# Designing a minibinder against a Moraxellaceae helicase

The binder covers a mainly helical surface near the N-terminus of a helicase from a Moraxellaceae bacterium, where nonpolar side chains lie among lysines and arginines, and reaches neighbouring strands and loops. The target sequence may represent just one domain. All structures and binding effects here come from computer prediction, with no laboratory measurement behind them.

Target: MKLKMLLWYIARRMELLARTHPEFIARVHGRDFTIQISSDEGTARFFHVHHNRIVSRNAAHRAPTMTMHFSDDATGFALLSKASSESFMAAMQRGEVKVTGDFSLLMWFMSIAPFMRPYKRKPRTKKIAAQ

Starting binder: DDEDREFVEEMFEEFDDADREVLEVLKEMIADLIQMMQDSNDPADKELISRLYRLLERLVEKLRE

Computed backbone of the complex, before any changes:
Amino acid sequence: MKLKMLLWYIARRMELLARTHPEFIARVHGRDFTIQISSDEGTARFFHVHHNRIVSRNAAHRAPTMTMHFSDDATGFALLSKASSESFMAAMQRGEVKVTGDFSLLMWFMSIAPFMRPYKRKPRTKKIAAQ
Amino acid sequence: DDEDREFVEEMFEEFDDADREVLEVLKEMIADLIQMMQDSNDPADKELISRLYRLLERLVEKLRE
Repeated sequence: MKLKMLLWYIARRMELLARTHPEFIARVHGRDFTIQISSDEGTARFFHVHHNRIVSRNAAHRAPTMTMHFSDDATGFALLSKASSESFMAAMQRGEVKVTGDFSLLMWFMSIAPFMRPYKRKPRTKKIAAQ
Repeated sequence: DDEDREFVEEMFEEFDDADREVLEVLKEMIADLIQMMQDSNDPADKELISRLYRLLERLVEKLRE
């Protein structure tokens, strides 16, 4: 449930940002690939990026460019929520995630993590107030 | 979209079995998406907002203090 929910949210947020957010659009512009995220528990979603458009479906893709496959949904949820390269590499060494295909797309996926975290709702935050 | 409708319906069915932490996260995600789409004139966005608003109301009731 958690992983499926998170992937659905990411997909919806990506689609909206691709229509409205110049900095996110720049990260998508000129790219052509399909990232698949799946788990041993049967969760599967793909994110197809093509010509500034994102199409995502709750399904496995026939030929993903890169796949992130988690040992279970809870592991996938925790790792994707942190979106830390260090945590992800450690999990790969422990066999908790298997990445196949174009590994550079893992770095792309991590680079868009700030766009997927709209919150710190409670504190308005002073750390970025002057920016 | 049929996938978004199916997702919302699945969440309604799974509410009673989800722990509070999961429901709190879902509430924040739903509120965020509504806020992002609130100024859209796209009929598909307006339809999704309507479904998400109903889900949000149910979440708030389930999470009642």

The binder has 65 residues. Each round changes the template, meaning the best design so far, and is compared with it.

## Round 1

What follows from changing F to E at position 7 in helix 1 and V to D at position 22 in helix 2?

Prediction: The variant is predicted to bind much more weakly, so the template stays. Binder F7 rests against target M5 and W8, whereas E7 turns to salt bridges with target R12 and R45. The pose shifts, and binder E3 loses its own bridge to R45. Binder D22 keeps the valine's contacts with target K2 and M5 and adds a bridge to K2. The new charge pairs apparently cannot replace nonpolar packing, though neither change is tested alone here.

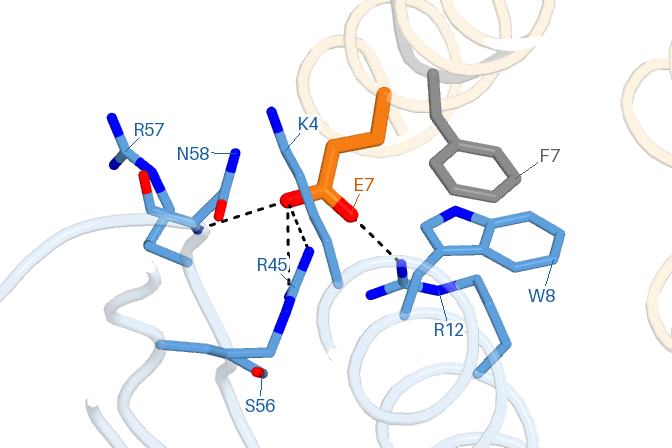
F to E at position 7 near target W8, R12 and R45, with the old side chain gray, the new one orange and target residues blue. The close-ups each come from a single predicted structure, whose polar contacts are dashed; only those that persist from model to model count as bonds in the text.

## Round 2

How does I to N at position 30, in helix 2, affect binding?

Prediction: It is predicted to be very harmful and is dropped. Binder I30 touches target W8, but with asparagine the complex cannot be placed reliably. A polar amide may disrupt nonpolar packing there or within the binder itself.

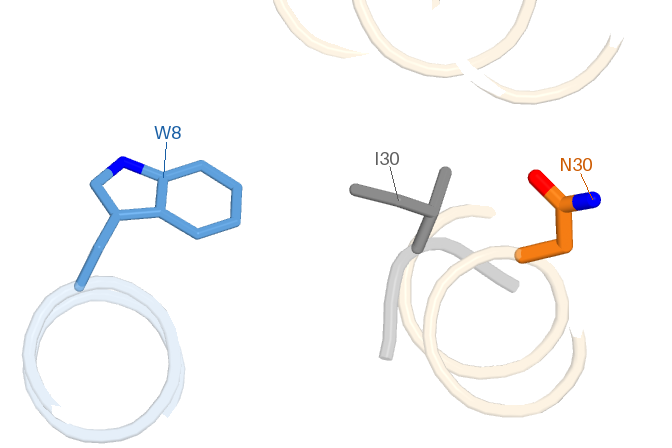
I to N at position 30 beside target W8, with the variant overlaid on the earlier pose.

## Round 3

What about F to W at position 7 with D to Y at position 32?

Prediction: The pair scores far below the template and is discarded. Binder D32, in helix 2, normally hydrogen-bonds to target Y9 and pairs with R13. Tyrosine removes that charge, while tryptophan enlarges the ring facing target M5 and W8. No dependable pose emerges, so contacts cannot tell us which change matters.

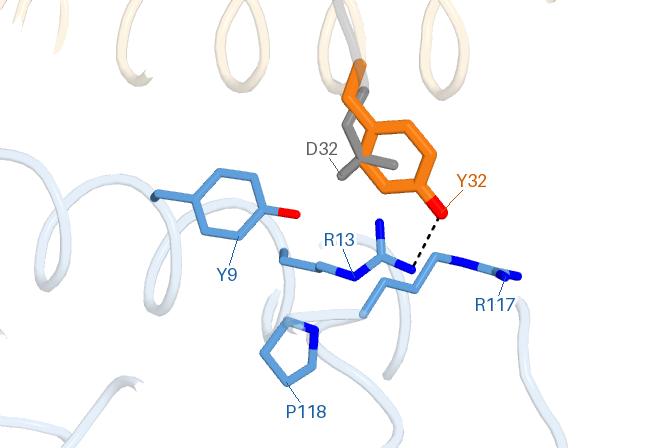
D to Y at position 32, with target Y9, R13, R117 and P118.

## Round 4

What happens with E to D at position 10 and D to A at position 45, in helices 1 and 3?

Prediction: Together they are expected to hurt greatly, and neither is kept. Binder E10 forms a salt bridge with target K4, but the shorter D10 finds no consistent partner. Binder A45 gives up the bridge to target R19 and only grazes L16 and R19. Either lost charge pair could contribute.

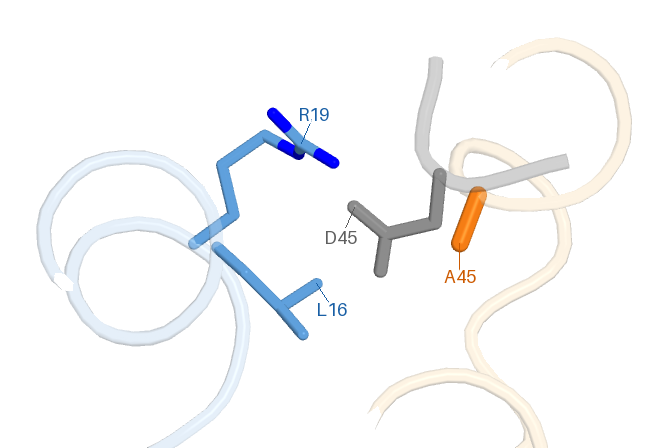
D to A at position 45 near target L16 and R19, with the old binder overlaid on the new pose.

## Round 5

How does F to E at position 7 fare alongside M to Q at position 29?

Prediction: This combination is predicted to diminish binding sharply, leaving the template unchanged. Binder E7 again pairs with target R12 and R45 and leaves M5, and the pose moves. In helix 2, binder M29 lies against target M5, L6 and Y9, while Q29 retains only Y9. The resemblance to round 1 casts suspicion on E7 without isolating it.

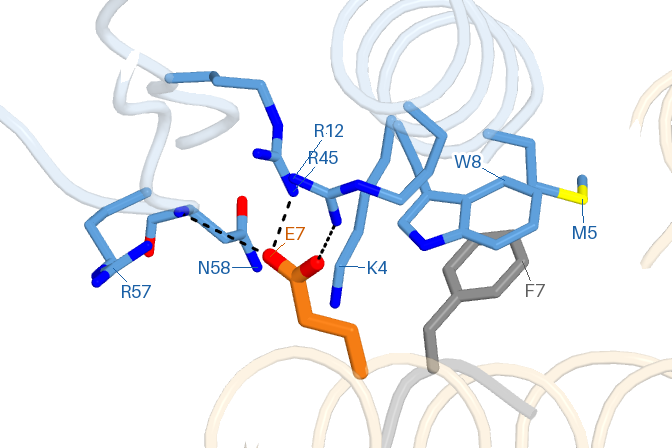
F to E at position 7, with target M5, W8, R12, R45 and N58.

## Round 6

What is the effect of F to N at position 7 and E to H at position 14, both in helix 1?

Prediction: Binding is predicted to be much weaker, and both are set aside. Binder N7 makes no lasting contact where phenylalanine covers target M5 and W8. Binder H14 touches target M1 as glutamate does, but binder M11 and A18 lose that residue. The missing ring is a plausible cause, although histidine may contribute.

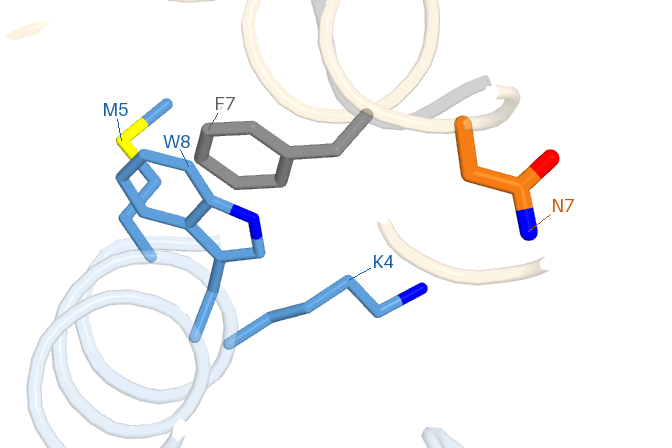
F to N at position 7, with target K4, M5 and W8.

## Round 7

What does M to W at position 11, in helix 1, do?

Prediction: The change is predicted to be strongly harmful and is not retained. Binder M11 contacts target M1, whereas W11 lies against M5 and W8. Binder A18 also loses target M1, and binder I30 loses W8. The rigid indole may crowd a region that flexible methionine fits.

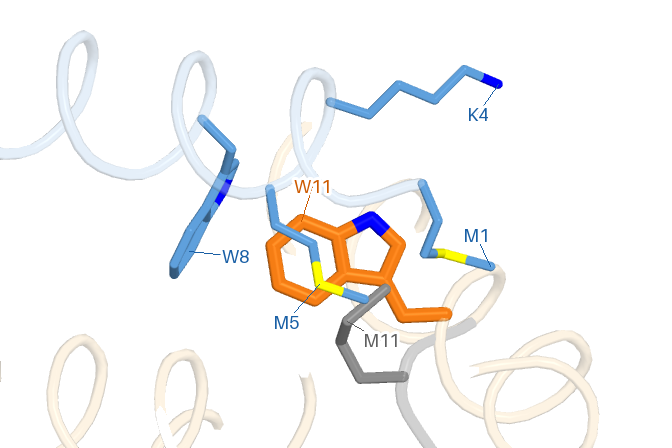
M to W at position 11, with target M1, K4, M5 and W8.

## Round 8

How do E to D at position 3 and F to I at position 7 perform together?

Prediction: They score below the template, which remains in place. Binder D3, near the start of helix 1, preserves the glutamate's salt bridge to target R45 and hydrogen bond to the N58 backbone. Binder I7 touches target K4 and W8 but misses M5, which binder V22 also loses. A branched side chain may cover this patch less well than a ring, though the changes are not separated here.

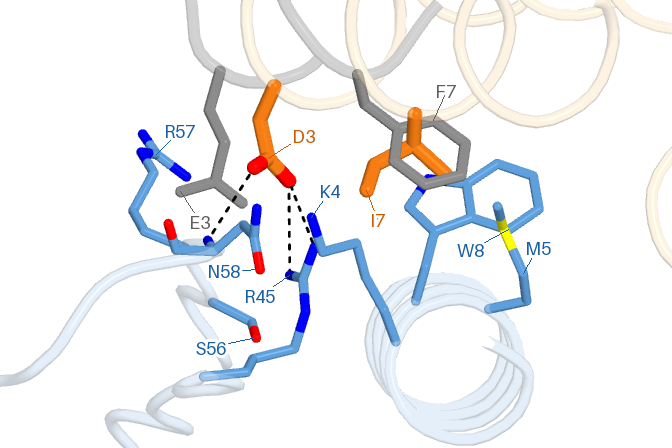
E to D at position 3 and F to I at position 7, with target K4, M5, W8, R45 and N58.

## Round 9

What results from F to S at position 7 with E to R at position 14?

Prediction: The pair is expected to hurt badly and is left behind. Binder S7 abandons target M5 and W8 and merely brushes N58, while binder E3 loses its links to target R45 and N58. Binder R14 still touches target M1. Both the lost packing and the added positive charge near a basic surface could be responsible.

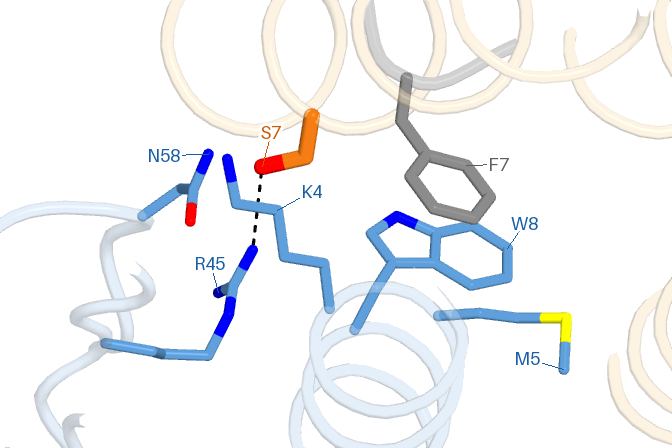
F to S at position 7, with target M5, W8, R45 and N58.

## Round 10

What does E to D at position 3 do by itself?

Prediction: It is predicted to boost binding, and this variant becomes the template. Like glutamate, binder D3 pairs with target R45, touches R57 and hydrogen-bonds to the N58 backbone, but it also bridges to R12. The shorter side chain seems to place its carboxylate well for both arginines, even though binder I30 loses contact with target W8. This points to I7 as the liability in round 8.

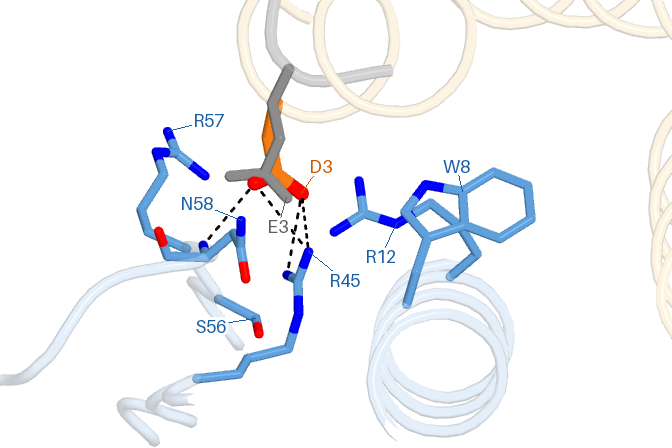
E to D at position 3, with target R12, R45, R57 and N58.

## Round 11

What comes of V to N at position 22 and Q to M at position 35, both in helix 2?

Prediction: The variant scores far below the template and is dropped. Binder V22 nestles against target M1, K2 and M5, while N22 keeps only K2. Binder V25 also loses target M5, and binder D42 loses its bridge to R19. Neither residue at binder position 35 engages the target consistently, making the polar N22 the likelier, though unproven, cause.

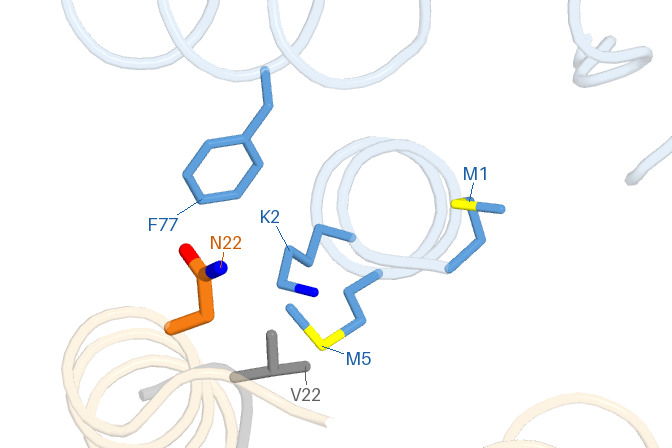
V to N at position 22, with target M1, K2, M5 and F77.

## Round 12

How does the design respond to A to M at position 18, in a loop, and V to L at position 25, in helix 2?

Prediction: It is predicted to bind more tightly, and both changes enter the template. Binder M18 contacts target M1 as alanine does, but offers a longer nonpolar side chain. Binder L25 keeps the valine's contact with target M5 and extends to K2 and F77. Fuller coverage of this patch may explain the gain, which cannot be assigned to either change alone.

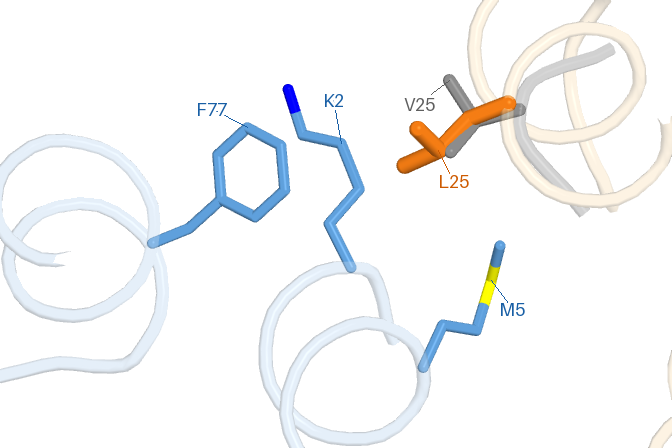
V to L at position 25, with target K2, M5 and F77.

## Round 13

What is the effect of M to Q at position 29 alone?

Prediction: It is predicted to be harmless but no improvement, so methionine stays. Binder Q29 holds on to target Y9 while releasing M5 and L6, and binder D3 loses its bridge to target R12. The contacts do not explain why these losses cost so little.

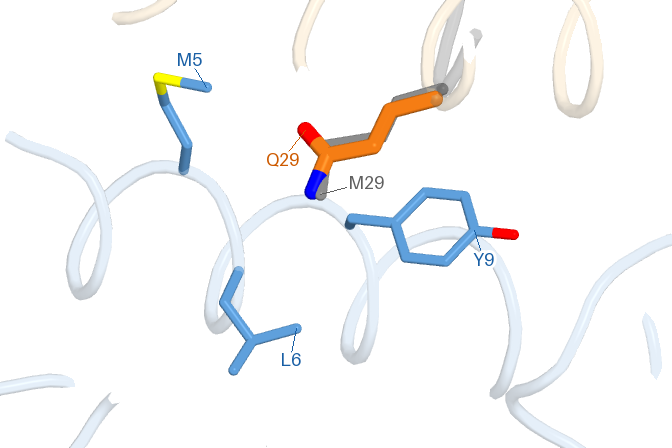
M to Q at position 29, with target M5, L6 and Y9.

## Round 14

And what of F to E at position 7 alone?

Prediction: The change is predicted to diminish binding greatly and is rejected. Binder E7 touches target W8, pairs with R45 and hydrogen-bonds to the N58 backbone, but leaves M5. As the pose shifts, binder D3 loses its bonds to target R12, R45 and N58 and pairs with R57 instead. Glutamate appears to sacrifice the ring's packing while competing for the partners of D3. It could by itself account for rounds 1 and 5.

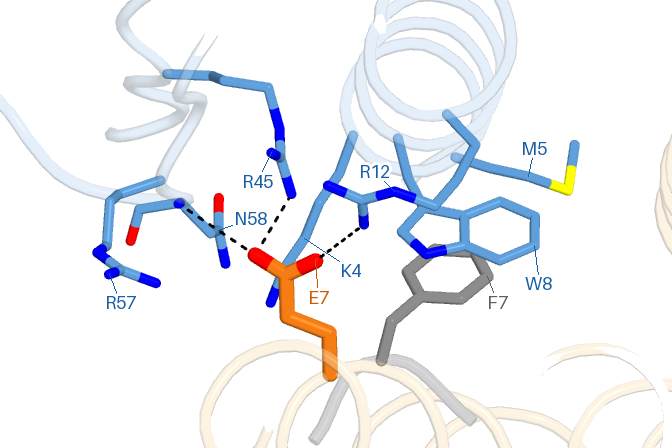
F to E at position 7, with target M5, W8, R12, R45, R57 and N58.

## Round 15

What follows from M to I at position 18 with D to W at position 45?

Prediction: Binding is predicted to be weaker, so the template holds. Binder I18 no longer reaches target M1, and binder E21 loses a salt bridge to target K2. Binder W45 trades the bridge to target R19 for packing against E15 and L16. Losses at both ends of the interface probably outweigh that packing, but their shares are unknown.

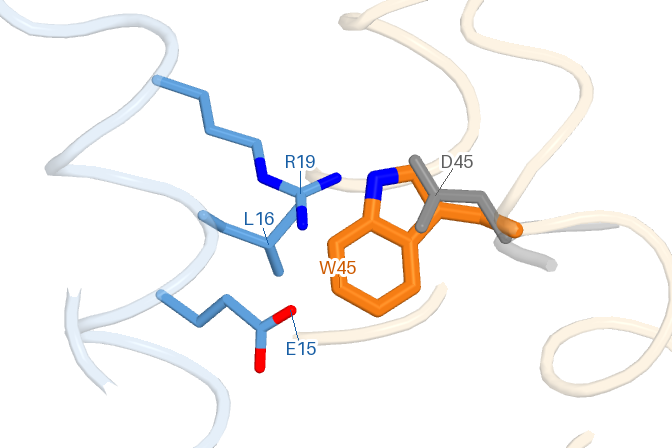
D to W at position 45, with target E15, L16 and R19.

## Round 16

How does M to Y at position 37, in helix 2, compare?

Prediction: It scores about level with the template and is not adopted. Binder Y37 keeps the methionine's contact with target L16, adding packing against R12 and a hydrogen bond to its backbone. The site seems to have room for a ring, yet the extra contacts bring no clear predicted benefit.

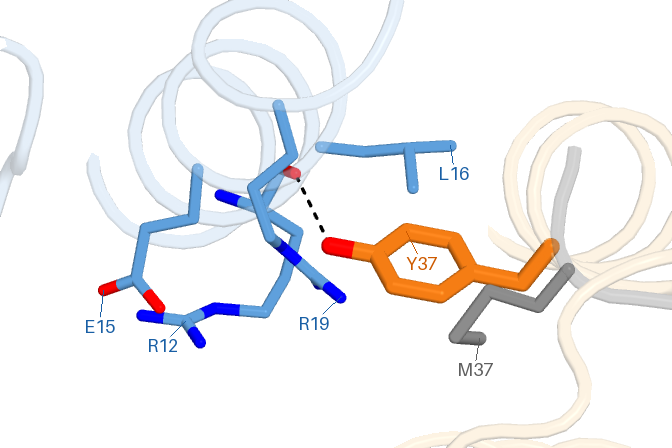
M to Y at position 37, with target R12, E15, L16 and R19.

## Round 17

What happens with L to I at position 25?

Prediction: The swap is predicted to be harmless, without a gain, and leucine remains. Binder I25 touches target M5 but loses K2 and F77. Those contacts therefore seem dispensable, which cautions against crediting them with the result of round 12.

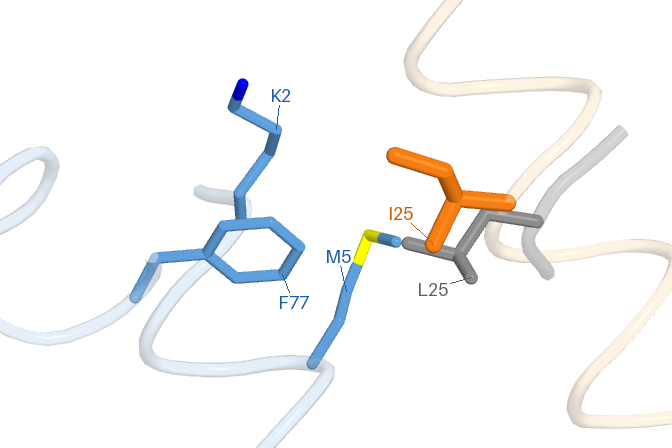
L to I at position 25, with target K2, M5 and F77.

## What this target wants

The best design comes from round 12 and carries E to D at position 3, A to M at position 18 and V to L at position 25. It scores far above the starting binder, and its interface is predicted with confidence.

Final binder: DDDDREFVEEMFEEFDDMDREVLELLKEMIADLIQMMQDSNDPADKELISRLYRLLERLVEKLRE

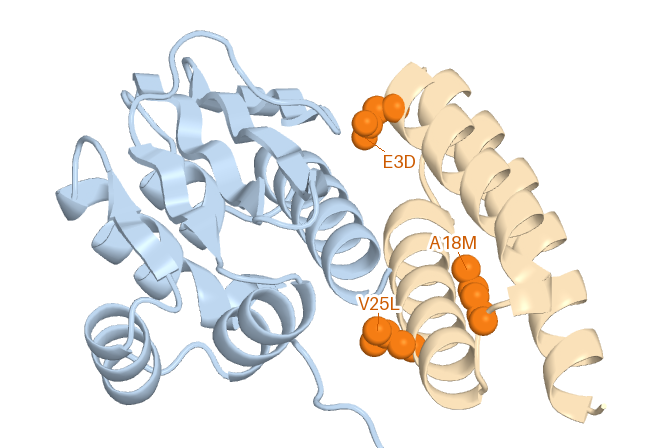
The whole final complex, with the target pale blue, the binder pale orange and side chains that differ from the start as orange spheres.

The predictions favor nonpolar coverage of target M1, M5 and W8. Binder F7 is central: every variant replacing it scores lower, although only glutamate is tested alone. They also favor methionine over tryptophan at binder position 11, isoleucine over asparagine at 30 and, less conclusively, valine at 22. Methionine at 18 is favored together with leucine at 25, where isoleucine does about as well. Binder L26, L33 and M36 extend the packing along the target helix but are untested, while positions 29 and 37 tolerate glutamine and tyrosine respectively.

Around this patch, the predictions favor acids placed to meet the target's basic residues. The clearest case is aspartate at binder position 3, facing target R12 and R45. Binder E10, D32 and D45 pair with target K4, R13 and R19 respectively and seem worth keeping, though each is changed only in combination. The models argue against adding bulk at binder position 11 and against making positions 7, 22 or 30 polar, even where a new salt bridge forms.